# Side-chain substitutions in a minibinder against a ribbon-helix-helix protein

The starting design is a three-helix minibinder of 67 residues that lays its first and third helices against the target, a ribbon-helix-helix domain-containing protein. All structures and outcomes described here are computed predictions, unverified by measurement.

Target sequence: MPGLKKRSVNLAGHATSVALEPEFWVVLETIAKERRISLAALIAELDSKRGESLLASFCRLSALAYAQGKGIAKRKKA

Starting design: MTFEEKLEKVVEALDKGDPSGAEEIQRALEELEEHANKLPASRRKIFVALIRALARRFEEIVEAEKS

Co-folded model of the target and the binder:
């Protein structure tokens, strides 16, 4: 087993699968809880901010930034 | 290469399943884990856990390429 956990998330009306290591899911759930939003809402926000990055990559980078105490990926205001 | 650029490179290579540059990626993972030693203890364990998950994923990718 490659050790990835797949979850399906509805993004802009499309079901999207995201596969991340369990440790990354734990951190993302923690972030969502701190922000008082659902995990799905957090992933939708990250999807809107990822630009050219793959969604899974941006999720991993956001979890890593959080773990460093640098804050997390947030929707940018124009 | 900045620390953030190194992080991005490692994450994207692992997400794509690309084993090219294996020694560079392994060195980057070691540097990232060493960076964790500079974090407060409460953050260190979380960051190390994430880095080790990436390292394990990379080892799986490299092993799969050996046929």

On the binder's helix 3, Leu50 sits among target Glu23, Phe24, Val27, Ala63 and Leu64. Phe47 and Leu54 flank it, and Arg56 pairs with target Glu23. On helix 1, Val11 rests against target Ser57, Arg60 and Leu61, while Glu4 and Asp15 form salt bridges with target Lys70 and Arg60, respectively.

Each step modifies the parent sequence, meaning the best design so far. Residues belong to the binder unless assigned to the target.

## 1. E4D, I51M and A53Q

Next to the parent sequence, the E4D/I51M/A53Q variant is predicted to bind about equally well. Asp4 preserves the salt bridge with target Lys70, and Met51, like isoleucine, only grazes target Leu64. Gln53 adds target Phe24 to its neighbours without evident benefit. The parent is retained.

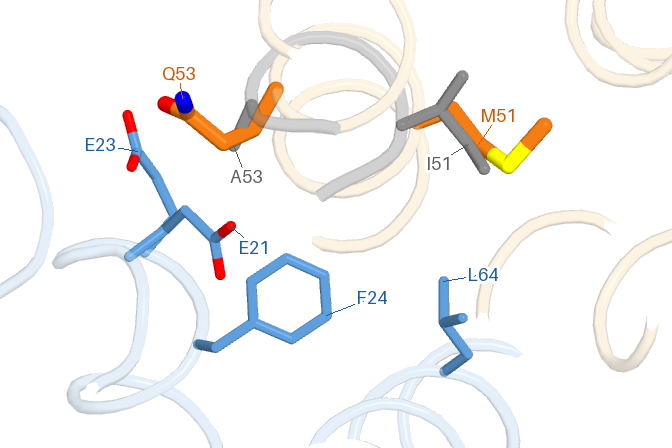
A53Q and I51M near target Glu21, Glu23, Phe24 and Leu64, with old side chains gray, new ones orange and target residues blue. Each close-up shows one of several predicted models, with close polar atoms joined by dashes; the discussion ignores those that don't recur across predictions.

## 2. P19T and E60A

With P19T and E60A in place, predicted affinity stays about level. Loop position 19 makes no lasting target contact in either form. Ala60 gives up the glutamate's packing against target Pro2, which suggests that this contact is dispensable. Neither substitution is kept.

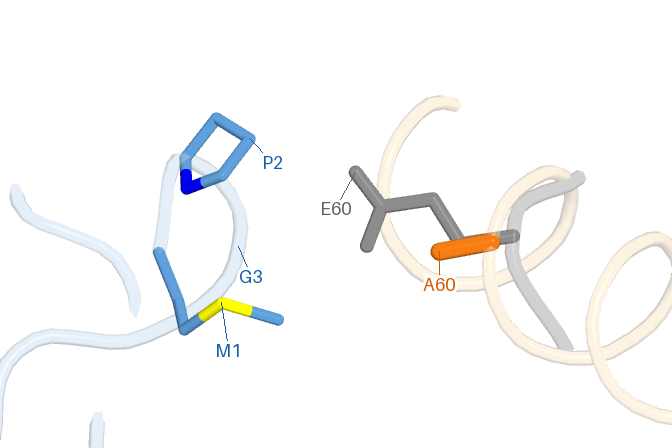
E60A beside target Met1, Pro2 and Gly3.

## 3. F3V and G17E

With F3V and G17E, computed binding comes out far stronger than for the parent sequence. The smaller Val3 largely withdraws from target Gln68, and loop residue Glu17 finds no steady partner. Elsewhere, Leu54 gains target Leu64, while Asp15 loses a hydrogen bond to target Ser57 and its salt bridge. These contacts do not readily explain the gain, and neither substitution can be credited alone. Both are carried forward.

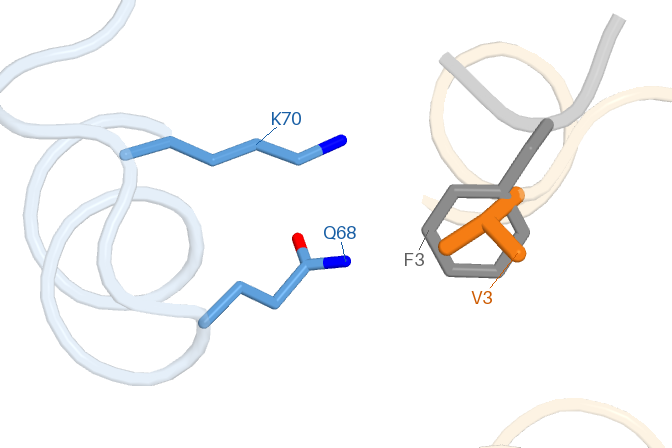
F3V beside target Gln68 and Lys70.

## 4. E4D, L7F and L54N

The E4D/L7F/L54N variant, modelled with the target, appears to be a far weaker binder. Asp4 again keeps its salt bridge, and Phe7 extends from target Leu64 to Gln68. Asn54 still meets target Phe24 but loses target Leu64. A polar amide probably suits this nonpolar patch poorly, although the bulk of Phe7 may also contribute. The parent stands.

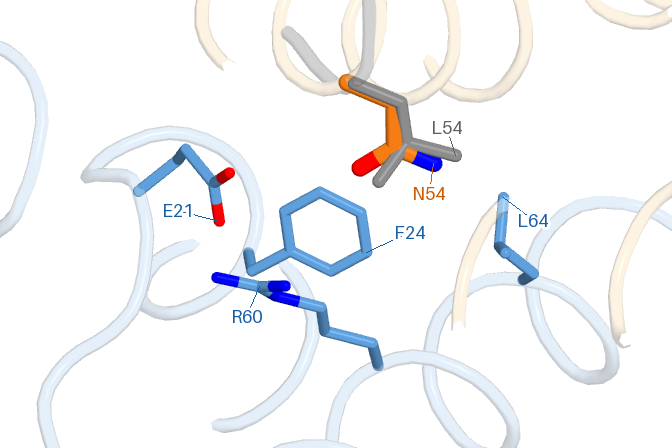
L54N among target Glu21, Phe24, Arg60 and Leu64.

## 5. D15H and R43W

It seems that D15H and R43W, placed in the parent sequence, are unfavorable to predicted binding. His15 stays against target Leu54 but lacks the negative charge. On helix 3, Trp43 packs against target Tyr66, whose backbone the arginine hydrogen-bonds. Either the altered charges or the rigid indole could be responsible, and both substitutions are dropped.

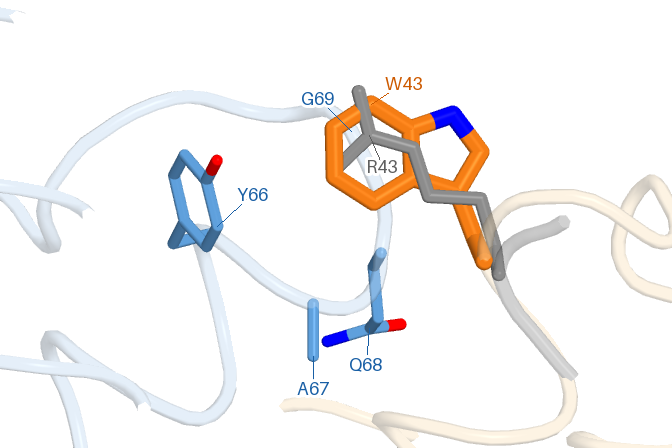
R43W beside target Tyr66, Ala67, Gln68 and Gly69.

## 6. R57Q and S67Q

The R57Q/S67Q variant is predicted to engage the target more strongly than the parent sequence does. Where Arg57 simply leans on target Leu4, Gln57 also hydrogen-bonds to the backbone of target Pro2 and meets target Gly3 and Glu21. Glu17 now reaches target Met1. Terminal Gln67 has no stable contact, so the fit of a neutral amide against the target's N-terminal loop is the likelier, though unisolated, explanation. Both substitutions join the parent.

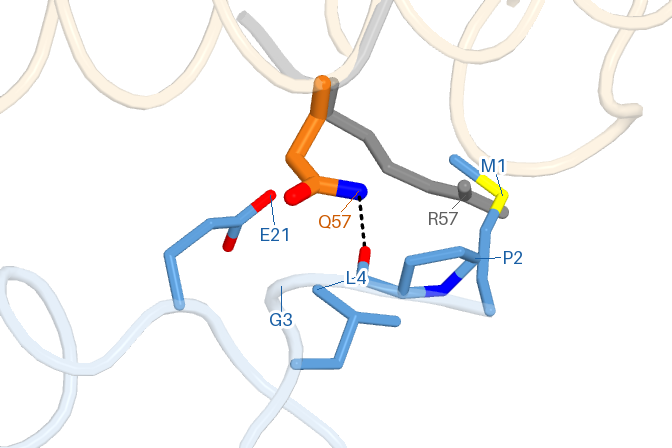
R57Q with target Met1 through Leu4 and Glu21.

## 7. L14V, H35Y and P40S

Next to the parent sequence, the L14V/H35Y/P40S variant is expected to bind better. On helix 2, Tyr35 keeps the histidine's hydrogen bond to target Gln68 and adds packing against it. Position 14 remains marginal and position 40 stays off the interface. Glu8 gains target Lys76 and Asp15 bonds to the backbone of target Ser57, while Arg43 loses its backbone hydrogen bond and Leu54 leaves target Leu64. The larger ring plausibly helps, but its effect is not separable. All three are carried forward.

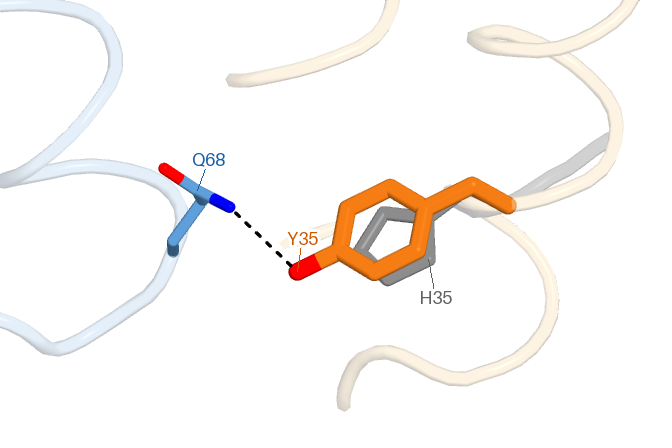
H35Y beside target Gln68.

## 8. V11Y, L50I and R56Y

Given V11Y, L50I and R56Y, affinity is predicted to fall sharply. The variant cannot be placed reliably, so its contacts are unknown. In the parent, Val11 and Leu50 are closely surrounded and Arg56 pairs with target Glu23. Crowding by Tyr11, altered branching at position 50 and the lost charge are all possible causes. None is kept.

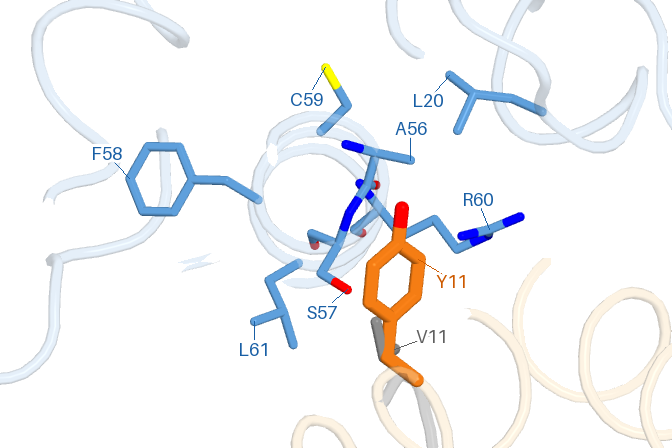
V11Y, laid onto the parent's pose, near target Ser57, Arg60 and Leu61.

## 9. E8Q and R43M

With E8Q and R43M, modelled binding comes out about equal to that of the parent sequence. Gln8 forfeits the salt bridge with target Lys76 and only brushes target Leu61. Met43 keeps target Ala67 and exchanges target Gly69 for Tyr66. Neither original charge appears essential, and the parent is unchanged.

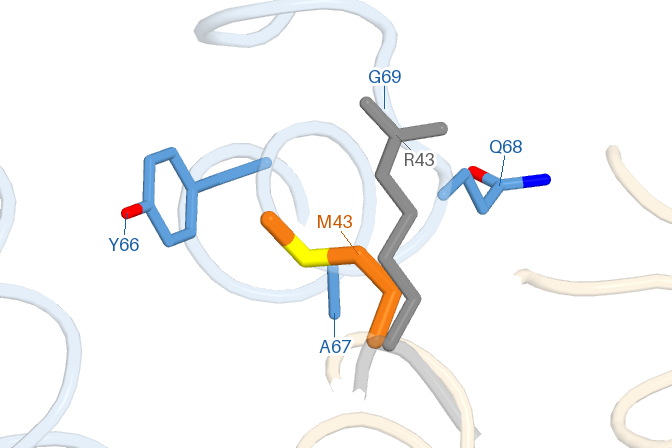
R43M beside target Tyr66, Ala67, Gln68 and Gly69.

## 10. E8K and R43F

The E8K/R43F variant, modelled in the complex, is seemingly a much weaker binder. Lys8 loses target Leu61 and Lys76, perhaps repelled by the latter, while Phe43 settles against target Leu64, Ala67 and Gln68. The binder shifts, and Val11 parts from target Ser57 and Arg60. Charge reversal, the aromatic ring or both may displace it. The variant is discarded.

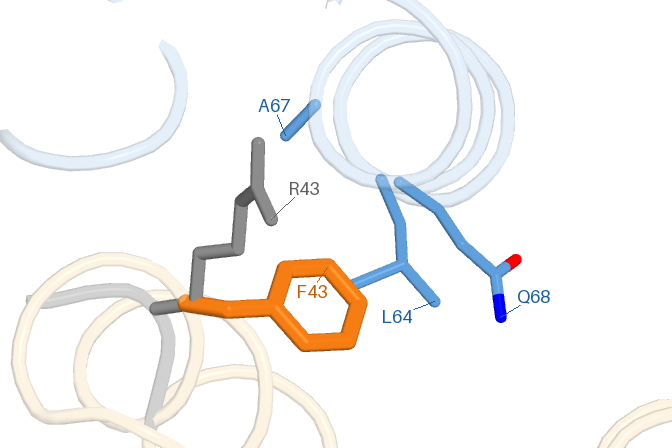
R43F near target Leu64, Ala67 and Gln68, with the parent laid onto the new pose.

## 11. L50Y, A53H and I61T

Placed in the parent sequence, L50Y, A53H and I61T seem highly unfavorable to predicted binding. No dependable arrangement of the complex emerges. Tyrosine may be too large for the site that Leu50 fills, and His53 may add crowding near target Glu21 and Glu23. Ile61 is peripheral in the parent, which is retained.

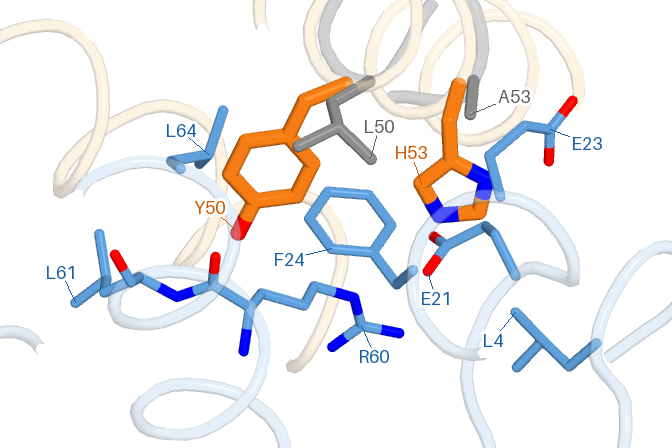
L50Y and A53H, laid onto the parent's pose, near target Glu21, Glu23, Phe24 and Leu64.

## 12. E4Y, Y35E and F47D

The E4Y/Y35E/F47D variant is computed to engage the target far less strongly than the parent sequence does. Tyr4 cannot form the salt bridge with target Lys70, and Glu35 releases target Gln68. Asp47 hydrogen-bonds to that glutamine but abandons target Leu64 and Ala67. A carboxylate is probably a poor replacement for a ring on this nonpolar surface, although the losses are confounded. The parent stands.

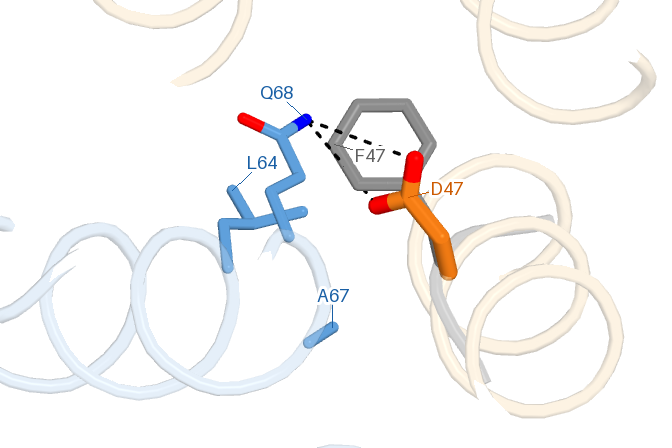
F47D beside target Leu64, Ala67 and Gln68.

## 13. E12Q and A49Y

Compared with the parent sequence, the E12Q/A49Y variant is predicted to bind about as well. Position 12 stays out of contact. Ala49 scarcely reaches target Glu23, whereas Tyr49 lies across target Glu23, Val26 and Val27. This edge apparently has room for a ring without rewarding it, and neither substitution is adopted.

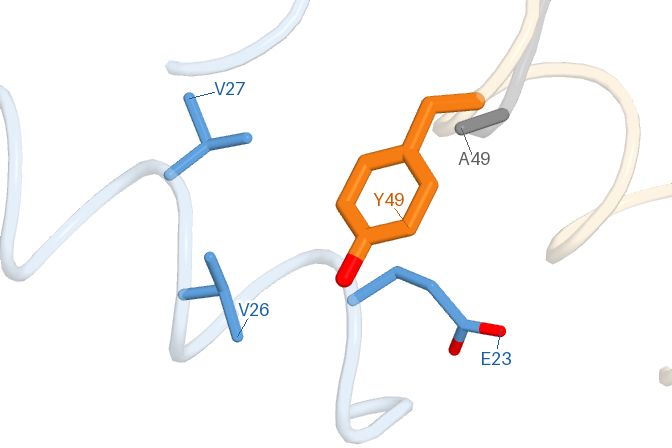
A49Y beside target Glu23, Val26 and Val27.

## 14. Y35S, R43V and R56E

Following Y35S, R43V and R56E, affinity is expected to decrease greatly. Ser35 loses target Gln68, and Val43 moves onto it from target Ala67 and Gly69. Glu56 loses the salt bridge with target Glu23, which probably repels it. The binder repositions, gaining contacts at Ile46 while shedding some along helix 1. The parent is kept.

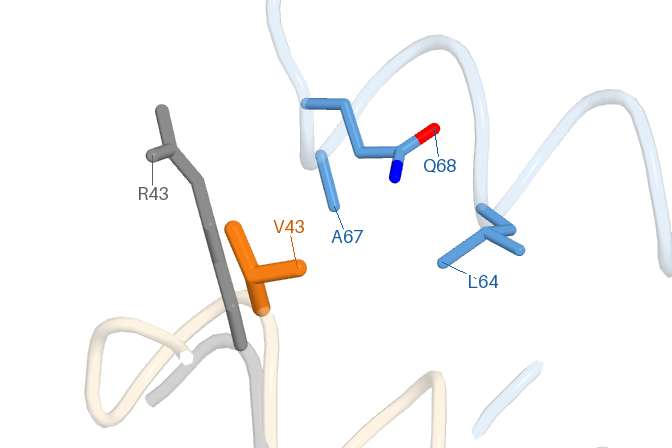
R43V near target Leu64, Ala67 and Gln68, with the parent laid onto the new pose.

## 15. Y35L, R43H and Q57P

With Y35L, R43H and Q57P, computed binding comes out far weaker than for the parent sequence. His43 preserves the arginine's packing, but Leu35 loses target Gln68, and Pro57 loses target Pro2, Leu4 and Glu21. Proline may also distort helix 3, since it lacks a backbone amide hydrogen. None is carried forward.

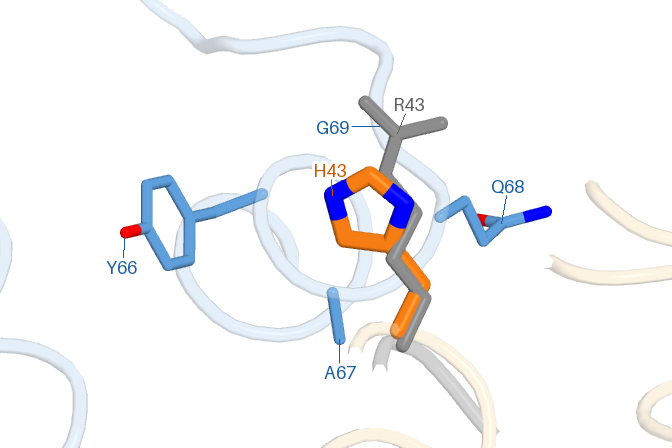
R43H beside target Tyr66, Ala67, Gln68 and Gly69.

## 16. L39Q, I51A and A53M

The L39Q/I51A/A53M variant, as modelled, appears to be a far weaker binder. Met53 keeps the alanine's partners, and positions 39 and 51 lose only glancing contacts. Farther away, Glu8 and Asp15 part from target Lys76 and Leu54, respectively. The local contacts explain little, although Leu39 and Ile51 may support the binder's own fold. The parent is retained.

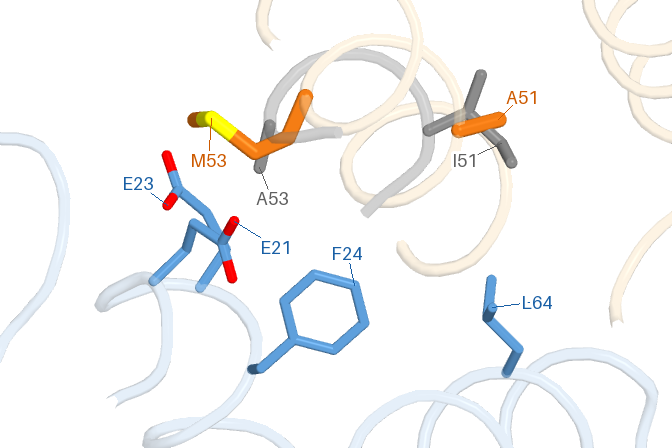
A53M and I51A near target Glu21, Glu23, Phe24 and Leu64.

## The resulting design and the target's preferences

The best design is that of step 7, which carries F3V, L14V, G17E, H35Y, P40S, R57Q and S67Q. It is predicted to bind far better than the starting design, and its interface is modelled with confidence.

Final design: MTVEEKLEKVVEAVDKEDPSGAEEIQRALEELEEYANKLSASRRKIFVALIRALARQFEEIVEAEKQ

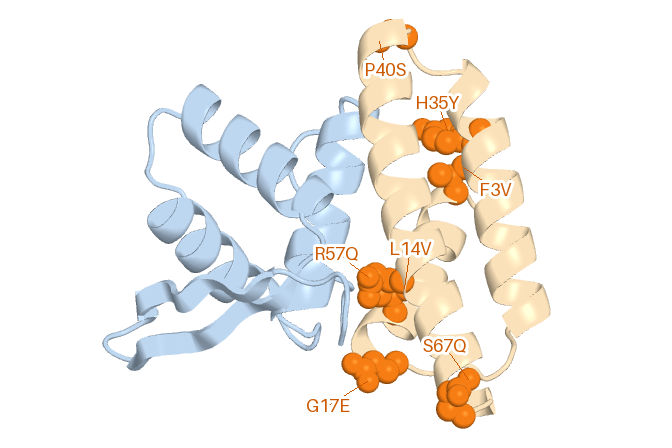
The final complex, with the target pale blue, the binder pale orange and side chains that differ from the start as orange spheres.

The predictions favor a nonpolar core of Phe47, Leu50 and Leu54 over the surface around target Phe24 and Leu64, with a compact Val11 against target Ser57, Arg60 and Leu61. Around it they favor matched polar groups: Tyr35 on target Gln68, Gln57 at the target's N-terminal backbone, Arg56 opposite target Glu23, Asp15 at target Ser57 and an acid at position 4 near target Lys70. Val3 and Glu17 are favored as a pair, for unclear reasons. Position 43 appears to suit a long, flexible arginine or methionine, and position 8 glutamate or glutamine.

The predictions disfavor variants with large rings at positions 11 or 50, polar residues at 47 or 54, reversed charges at 8 or 56, proline at 57, or reduced nonpolar bulk at 39 and 51. Because these substitutions all occur alongside others, each individual preference remains an inference.